The target is a DUF2087 domain-containing protein from Eubacteriales.

Target sequence: MDLKMELKNYLDNMGRLKIYPSKKKYKLLALMFLATKFEKGVIYTEKEVNEIIDNVHTFNDRCLIRRELFNNRFLGRTNDCSKYWLEETQPILRDFKIG

Starting antibody Fv, numbered sequentially along each chain: VH: QVQLPESGPRLVKPSETLSLTCSVSGESLASNELSLTWIRQHPGKGLEWIGNIETTGSTDYSPSLKTRLTISIDTSKNQFYLRLNSATAADTAVYYCARKIHTSSPETDFVIYKIVWGQGTTVTVSS VL: DIVMTQSPLSLPVTPGEPASISCRSSQSLDQLNVGSSVDWYLQKPGQSPQLLIYLIDIRASGVPDRFSGSGSGTYFTLKISRVEAEDVGVYYCMQTRGTLRTFGQGTKVEIK

Co-folded model of the target and the binder:
């Protein structure tokens, strides 16, 4: 699946997310795309997560994106939010019953 | 409906610390991950951004204020705070807290935003 | 630091007529490594500010469609297609560049 082609109406010409999708399918595709910006096996601070997110979207809502990545199980974190990681098993569209 | 009343002393003496509280109602800071903002407006001048805090504790500060500025949060009290050390007359302003809210609209296929503001509180720094 | 310069600073208007406010940034916002944009705010007399436009051209929730934004590079415009009496107040542009926020000096719109 070419995530950039599926998301072309949501990305700017530099491949950054310019708007956050409201429909479930495209929201999950956007989060899958954003999750590709993180490396498996790396432990991030929240500041480092924020820097990655700030560089891949333009609408100035990193709190929304970070929360959505965690809530949809793309990222894990400690209860005190001091450490973040890319979850070993990444969600796919089938996990959300949309195809 | 989210409300963000600001409170604190209206008069601060030069060199003392300016301290303000923003009380949040209509949503829980302990159960939600969100971002909160301080903005001020000087007499006869425009708006100035002070800084942001997230409920996780992450902050961003205006470079011109950073050395004197602390923004903090107490999620159990549903409040966030502004402290500005070594106040001068240049810190006289109306201080606002603000919260960016997103919605999903049936009219669009993307989320849209609005901002909820407190009513503002005037702080005068004077002998 | 990016400076945002608004023009005009005072704009008397007649209800029913169009109005236009410009904002110029001291640096191009198109060539930045971090996310950057321009927002527009209105502060009506005696009220807190309100967001009108964000991301250059997206209307905030509840903002009437007579308001529109446009621009790129160093030059950005807010247009009101038909001014209403309730549109009086001070309009501010604000640039965003990563975590930095800078307001223009404001444009006072008043009924003539």
């Amino acid at each position: 699946m070419d995530l950039k082609m599926e998301l072309k109406n949501y990305l700017d010409n530099m491949g950054r997310l310019k708007i956050y999708p409201s429909k479930k399918k495209y929201k999950l595709l956007a989060l899958m795309f954003l999750a590709t910006k993180f490396e498996k096996g790396v432990i991030y601070t929240e500041k480092e997560v924020n820097e990655i997110i700030d560089n891949v979207h333009t609408f100035n809502d990193r709190c929304l994106i970070r929360r959505e990545l965690f809530n949809n199980r793309f990222l894990g974190r400690t209860n005190d939010c001091s450490k973040y990681w890319l979850e070993e098993t990444q969600p796919i569209l089938r996990d959300f019953k949309i195809g | 409906q989210v409300q963000l009343p600001e409170s604190g002393p209206r008069l601060v003496k030069p060199s003392e610390t300016l301290s303000l509280t923003c009380s949040v109602s209509g949503e829980s800071l302990a159960s939600n991950e969100l971002s909160l903002t301080w903005i001020r407006q000087h007499p006869g001048k425009g708006l100035e951004w002070i800084g942001n805090i997230e409920t996780t504790g992450s902050t961003d500060y205006s470079p011109s204020l950073k050395t004197r500025l602390t923004i903090s949060i107490d999620t159990s009290k549903n409040q966030f705070y502004l402290r500005l050390n070594s106040a001068t007359a240049a810190d006289t302003a109306v201080y606002y807290c603000a919260r960016k809210i997103h919605t999903s609209s049936p009219e669009t296929d993307f989320v849209i935003y609005k901002i909820v503001w407190g009513q503002g509180t005037t702080v005068t720094v004077s002998s | 630091d990016i400076v945002m310069t608004q023009s005009p600073l005072s704009l008397p208007v007649t209800p029913g007529e169009p109005a236009s406010i410009s904002c110029r940034s001291s640096q191009s916002l198109d060539q930045l490594n971090v996310g950057s944009s321009v927002d527009w705010y209105l502060q009506k007399p005696g009220q807190s500010p309100q967001l009108l436009i964000y991301l250059i051209d997206i209307r905030a929730s509840g903002v009437p469609d007579r308001f529109s934004g446009s621009g790129s590079g160093t030059y950005f415009t807010l247009k009101i297609s038909r001014v209403e009496a309730e549109d009086v107040g001070v309009y501010y542009c604000m640039q965003t560049r990563g975590t930095l926020r800078t307001f223009g000096q404001g444009t006072k719109v008043e009924i003539k």

Nothing here was measured in an experiment; all structures and binding effects are computational predictions.

The first mutant was light G98P, at a CDR-L3 glycine that only grazed target N60. With it, the binder was predicted to bind more avidly, and it became the running best. Proline rested against target D54, while light G35 gained a backbone hydrogen bond to D54 and light R101 bonded to target N60, replacing light T96. A stiffer loop may have helped.

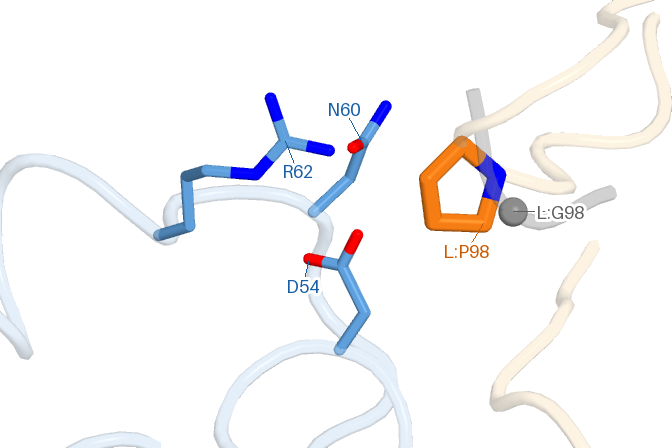
Light G98P with target D54, N60 and R62, showing the old side chain in gray, the new one in orange and the target in blue. In every panel, a dashed line is a polar contact in that particular model; the discussion ignores those that don't recur across predictions.

Heavy E33D shortened a CDR-H1 glutamate that formed salt bridges with target R66 and R77, touched R67 and lay near the like-charged E46. The variant was expected to bind about as strongly, so the running best stood. Aspartate kept the salt bridges and avoided E46, though the light G35 bond to target D54 disappeared.

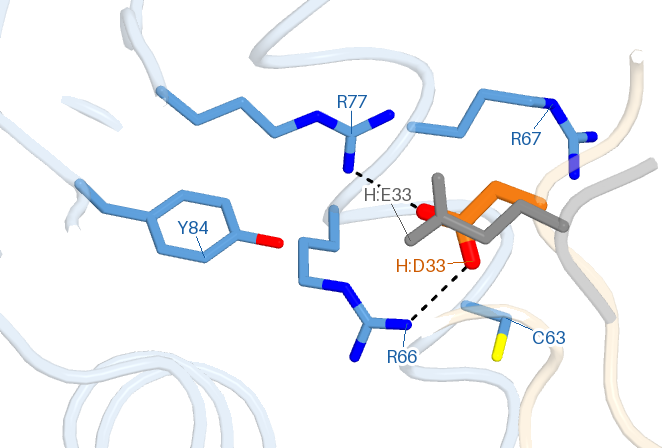
Heavy E33D with target C63, R66, R67 and R77.

Heavy V111H replaced a CDR-H3 valine that lay against target Y20 and paired with its backbone. This binder was predicted to bind far more weakly than the running best. It could not be placed reliably on the target, perhaps because the larger, polar ring disturbed that pairing.

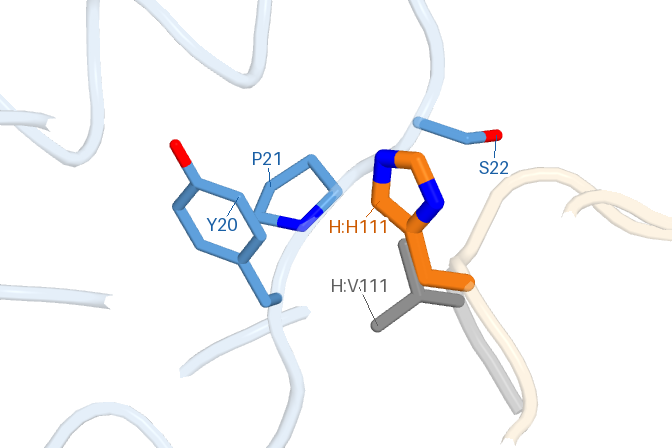
Heavy V111H with target Y20, P21 and S22.

Light P98T exchanged the proline resting on target D54. The binder was computed to bind much as before, and proline stayed. Threonine kept the contact and added a hydrogen bond to D54, but light R101 lost its bond to target N60. Proline's ring was apparently not essential.

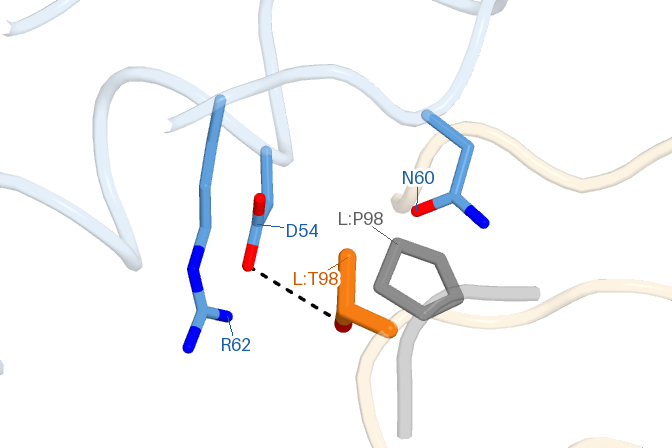
Light P98T with target D54, N60 and R62.

Heavy T56A trimmed a CDR-H2 threonine that hydrogen-bonded to target E46 and fitted against both E46 and C81. The variant was predicted to bind much less strongly. No dependable binding arrangement emerged. Alanine lacks threonine's hydroxyl and some of its bulk, and either loss could have mattered.

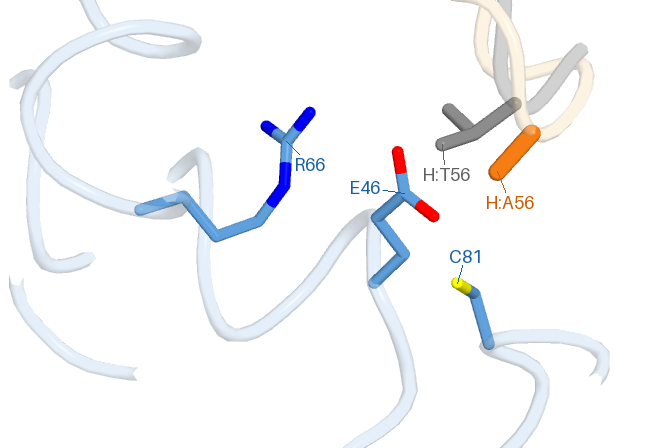
Heavy T56A with target E46, R66 and C81.

Heavy L34M altered a CDR-H1 leucine that only brushed target C63. Modelled binding was weaker than for the running best. Methionine touched C63 just as lightly, so the contacts offered no explanation.

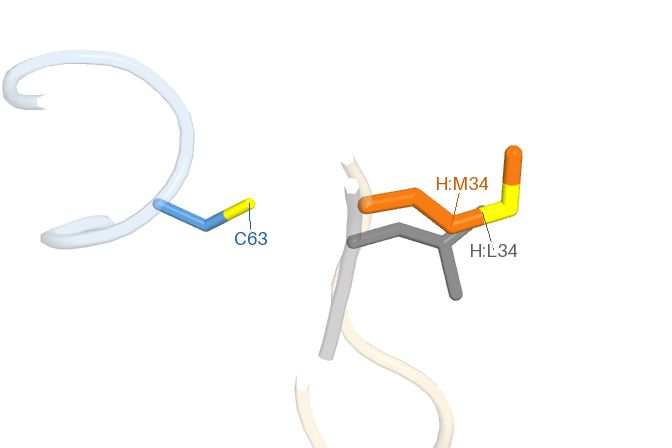
Heavy L34M with target C63.

Next door, heavy S35P replaced a serine also in faint contact with target C63. With proline, the binder was expected to bind less avidly. The ring pressed against C63, and heavy K100 and H102 gained polar contacts with target D61. However, hydrogen bonds from heavy E33 to target R67 and heavy K100 to target F59 were lost, suggesting that proline shifted the surrounding loops.

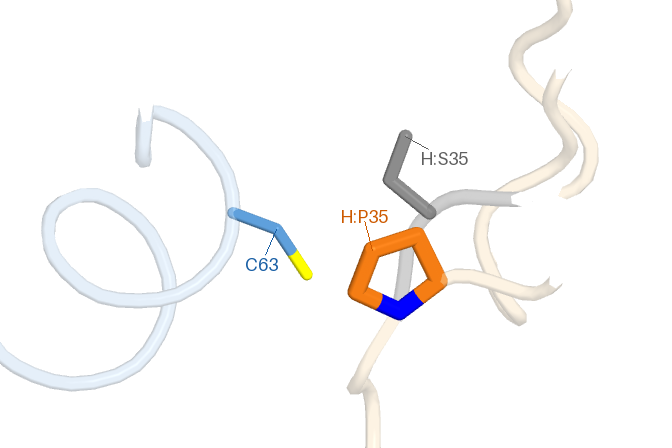
Heavy S35P with target C63.

Light R101Q changed the CDR-L3 arginine that hydrogen-bonded to target N60. The variant was predicted to bind more strongly, and it became the running best. Glutamine hardly reached N60, but light P98 settled against it and heavy T108 gained a backbone hydrogen bond to target S22. Shedding a positive charge may have suited this arginine-rich face of the target.

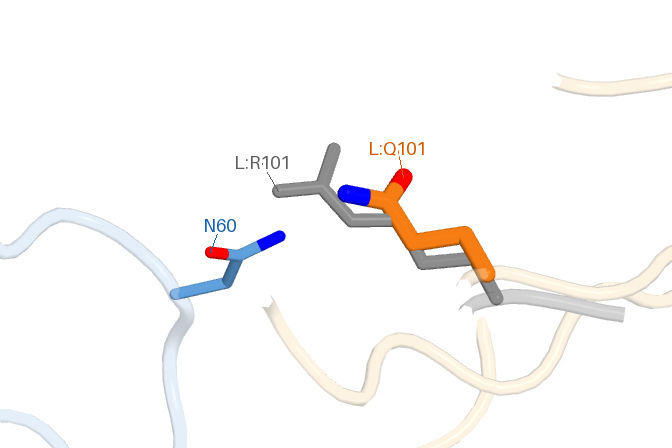
Light R101Q with target N60.

Light L29Y enlarged a CDR-L1 leucine that skimmed target R16. This binder was expected to bind more weakly than the running best. Tyrosine found no lasting partner, while light V34 lost contact with target D54, and light T96 and P98 with target N60. The ring may have displaced neighboring loops.

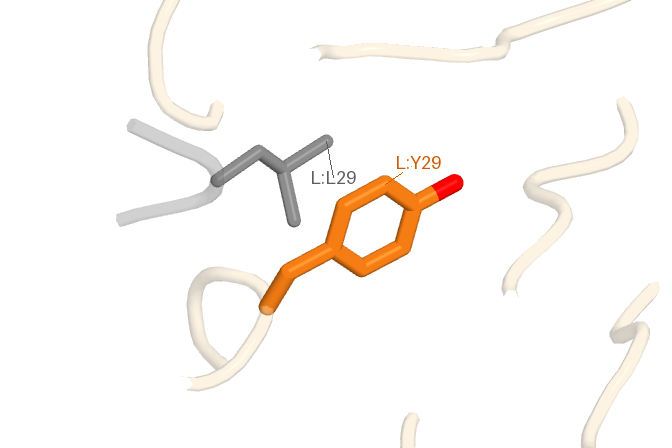
Light L29Y, with no target residue near enough to draw.

Heavy E33D was tried again, now alongside light Q101. Here the glutamate touched target C63 in addition to R66, R67 and R77. This time the binder was predicted to bind far less avidly. Aspartate kept the arginine contacts but lost C63, which hardly accounts for so large a drop. A substitution tolerated in one background can be costly in the next.

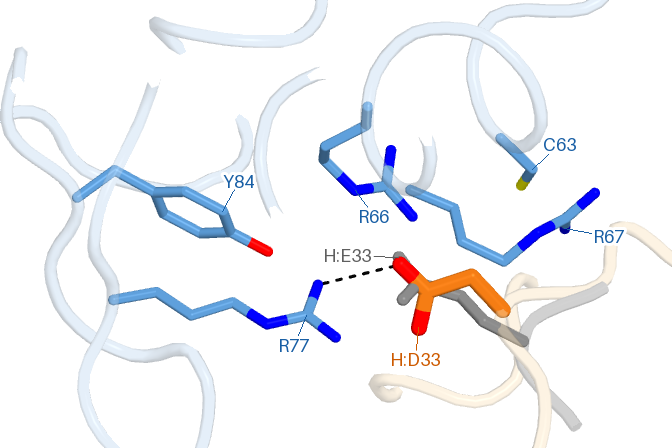
Heavy E33D with target C63, R66, R67 and R77.

Light P98L replaced the proline, by then touching target D54 and N60. The variant was computed to bind about as strongly, and was not kept. Leucine leaned on target R62 and made a backbone hydrogen bond to N60. Heavy K100 gained a salt bridge with target D61 while heavy E54 lost one with R62, so gains and losses may have cancelled.

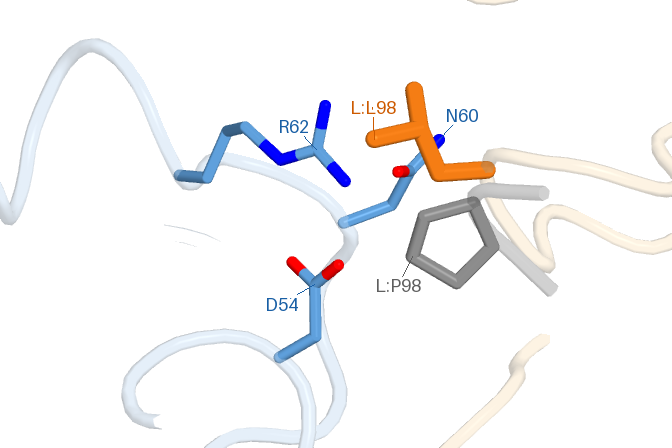
Light P98L with target D54, N60 and R62.

Light G35F added a ring to the CDR-L1 glycine whose backbone bonded to that of target D54. Predicted binding was far weaker than for the running best. Phenylalanine reached target R16 and T58, but the backbone bond vanished, along with contacts from light V34 to D54 and light P98 to target N60. The loop likely needed glycine's small size or flexibility to approach closely.

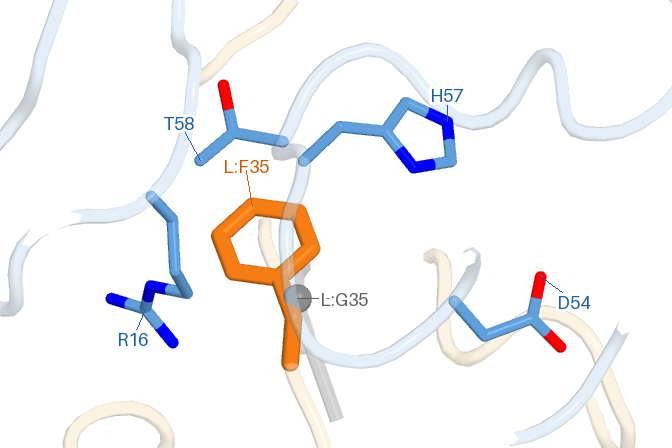
Light G35F with target R16, D54, H57 and T58.

Heavy Y113F removed the hydroxyl from a CDR-H3 tyrosine that, in this running best, only grazed target F59. The binder was expected to bind much as before, and tyrosine stayed. Phenylalanine made no persistent contact, suggesting that the hydroxyl contributed little in this background.

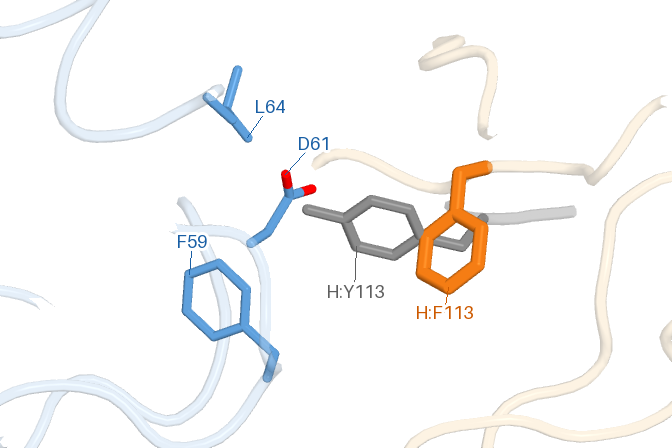
Heavy Y113F with target F59, D61 and L64.

Heavy S58D put a charge on a CDR-H2 serine that hydrogen-bonded to target E46. The variant was predicted to bind less strongly. Aspartate gained a salt bridge with target K47 and a hydrogen bond to N50, but sat close to the negative E46. Trading a hydrogen bond for repulsion plausibly outweighed those gains.

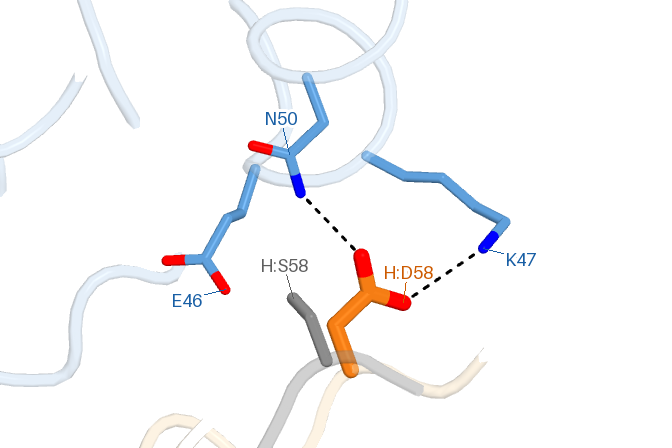
Heavy S58D with target E46, K47 and N50.

Heavy L34R returned to the leucine at the edge of target C63. This binder was computed to bind more weakly than the running best. Arginine brought its positive charge near target R67, and backbone bonds to target S22 and D54 were lost elsewhere. Repulsion may have contributed, but neutral methionine also fared worse, so leucine's shape may matter to the loop itself.

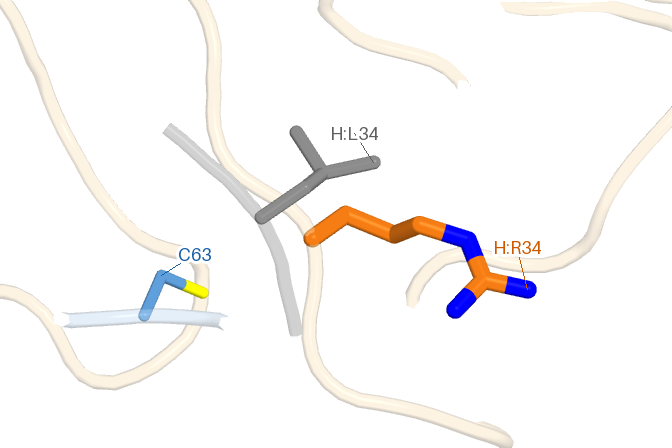
Heavy L34R with target C63.

Light L55D swapped a CDR-L2 leucine that lay against target F59. With it, the binder was predicted to bind more avidly, and it became the running best. Aspartate formed a salt bridge and a backbone hydrogen bond with target K18, and hydrogen-bonded to T58. Light D57 also paired with K18. Engaging this lysine seemingly repaid the lost hydrophobic contact.

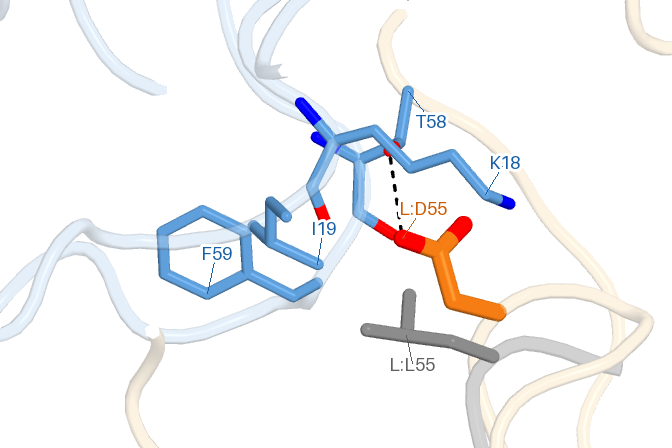
Light L55D with target K18, I19, T58 and F59.

The best design overall carried G98P+R101Q+L55D, all in the light chain. Its interface was modelled with confidence, and it was predicted to bind far more strongly than the starting antibody.

Final sequence: VH: QVQLPESGPRLVKPSETLSLTCSVSGESLASNELSLTWIRQHPGKGLEWIGNIETTGSTDYSPSLKTRLTISIDTSKNQFYLRLNSATAADTAVYYCARKIHTSSPETDFVIYKIVWGQGTTVTVSS VL: DIVMTQSPLSLPVTPGEPASISCRSSQSLDQLNVGSSVDWYLQKPGQSPQLLIYDIDIRASGVPDRFSGSGSGTYFTLKISRVEAEDVGVYYCMQTRPTLQTFGQGTKVEIK

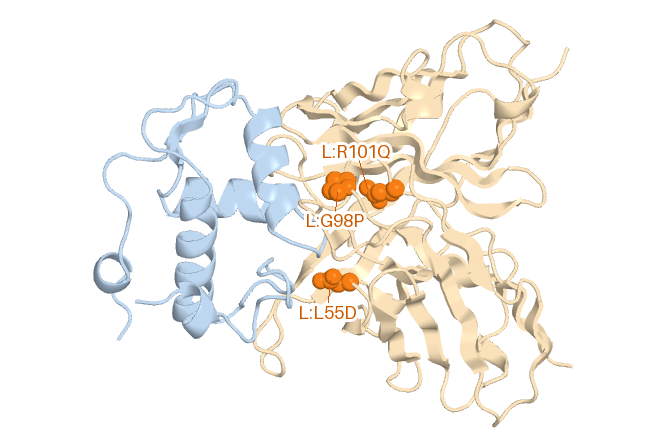
The final complex, with the target in pale blue, the binder in pale orange and the substituted side chains as orange spheres.

For this target, the predictions favored acidic side chains facing its basic ones: heavy E33 at R66 and R77, heavy E54 and D60 at R62, and light D55 and D57 at K18. Of these, only heavy 33 and light 55 were varied, and glutamate was the safer length at heavy 33. Target E46 was best met by small, neutral hydroxyl residues, heavy T56 and S58. Along target Y20 to S22, heavy 109 to 111 supplied backbone hydrogen bonds, with compact valine preferred to histidine at 111.

Near target D54 and N60, the models favored glycine at light 35 and glutamine over arginine at light 101. Light 98 did better with proline than glycine, and also accepted threonine or leucine. The predictions argued against aromatic rings at light 29 and 35, methionine or arginine in place of heavy L34, proline at heavy 35, alanine at heavy 56, and an added negative charge beside target E46.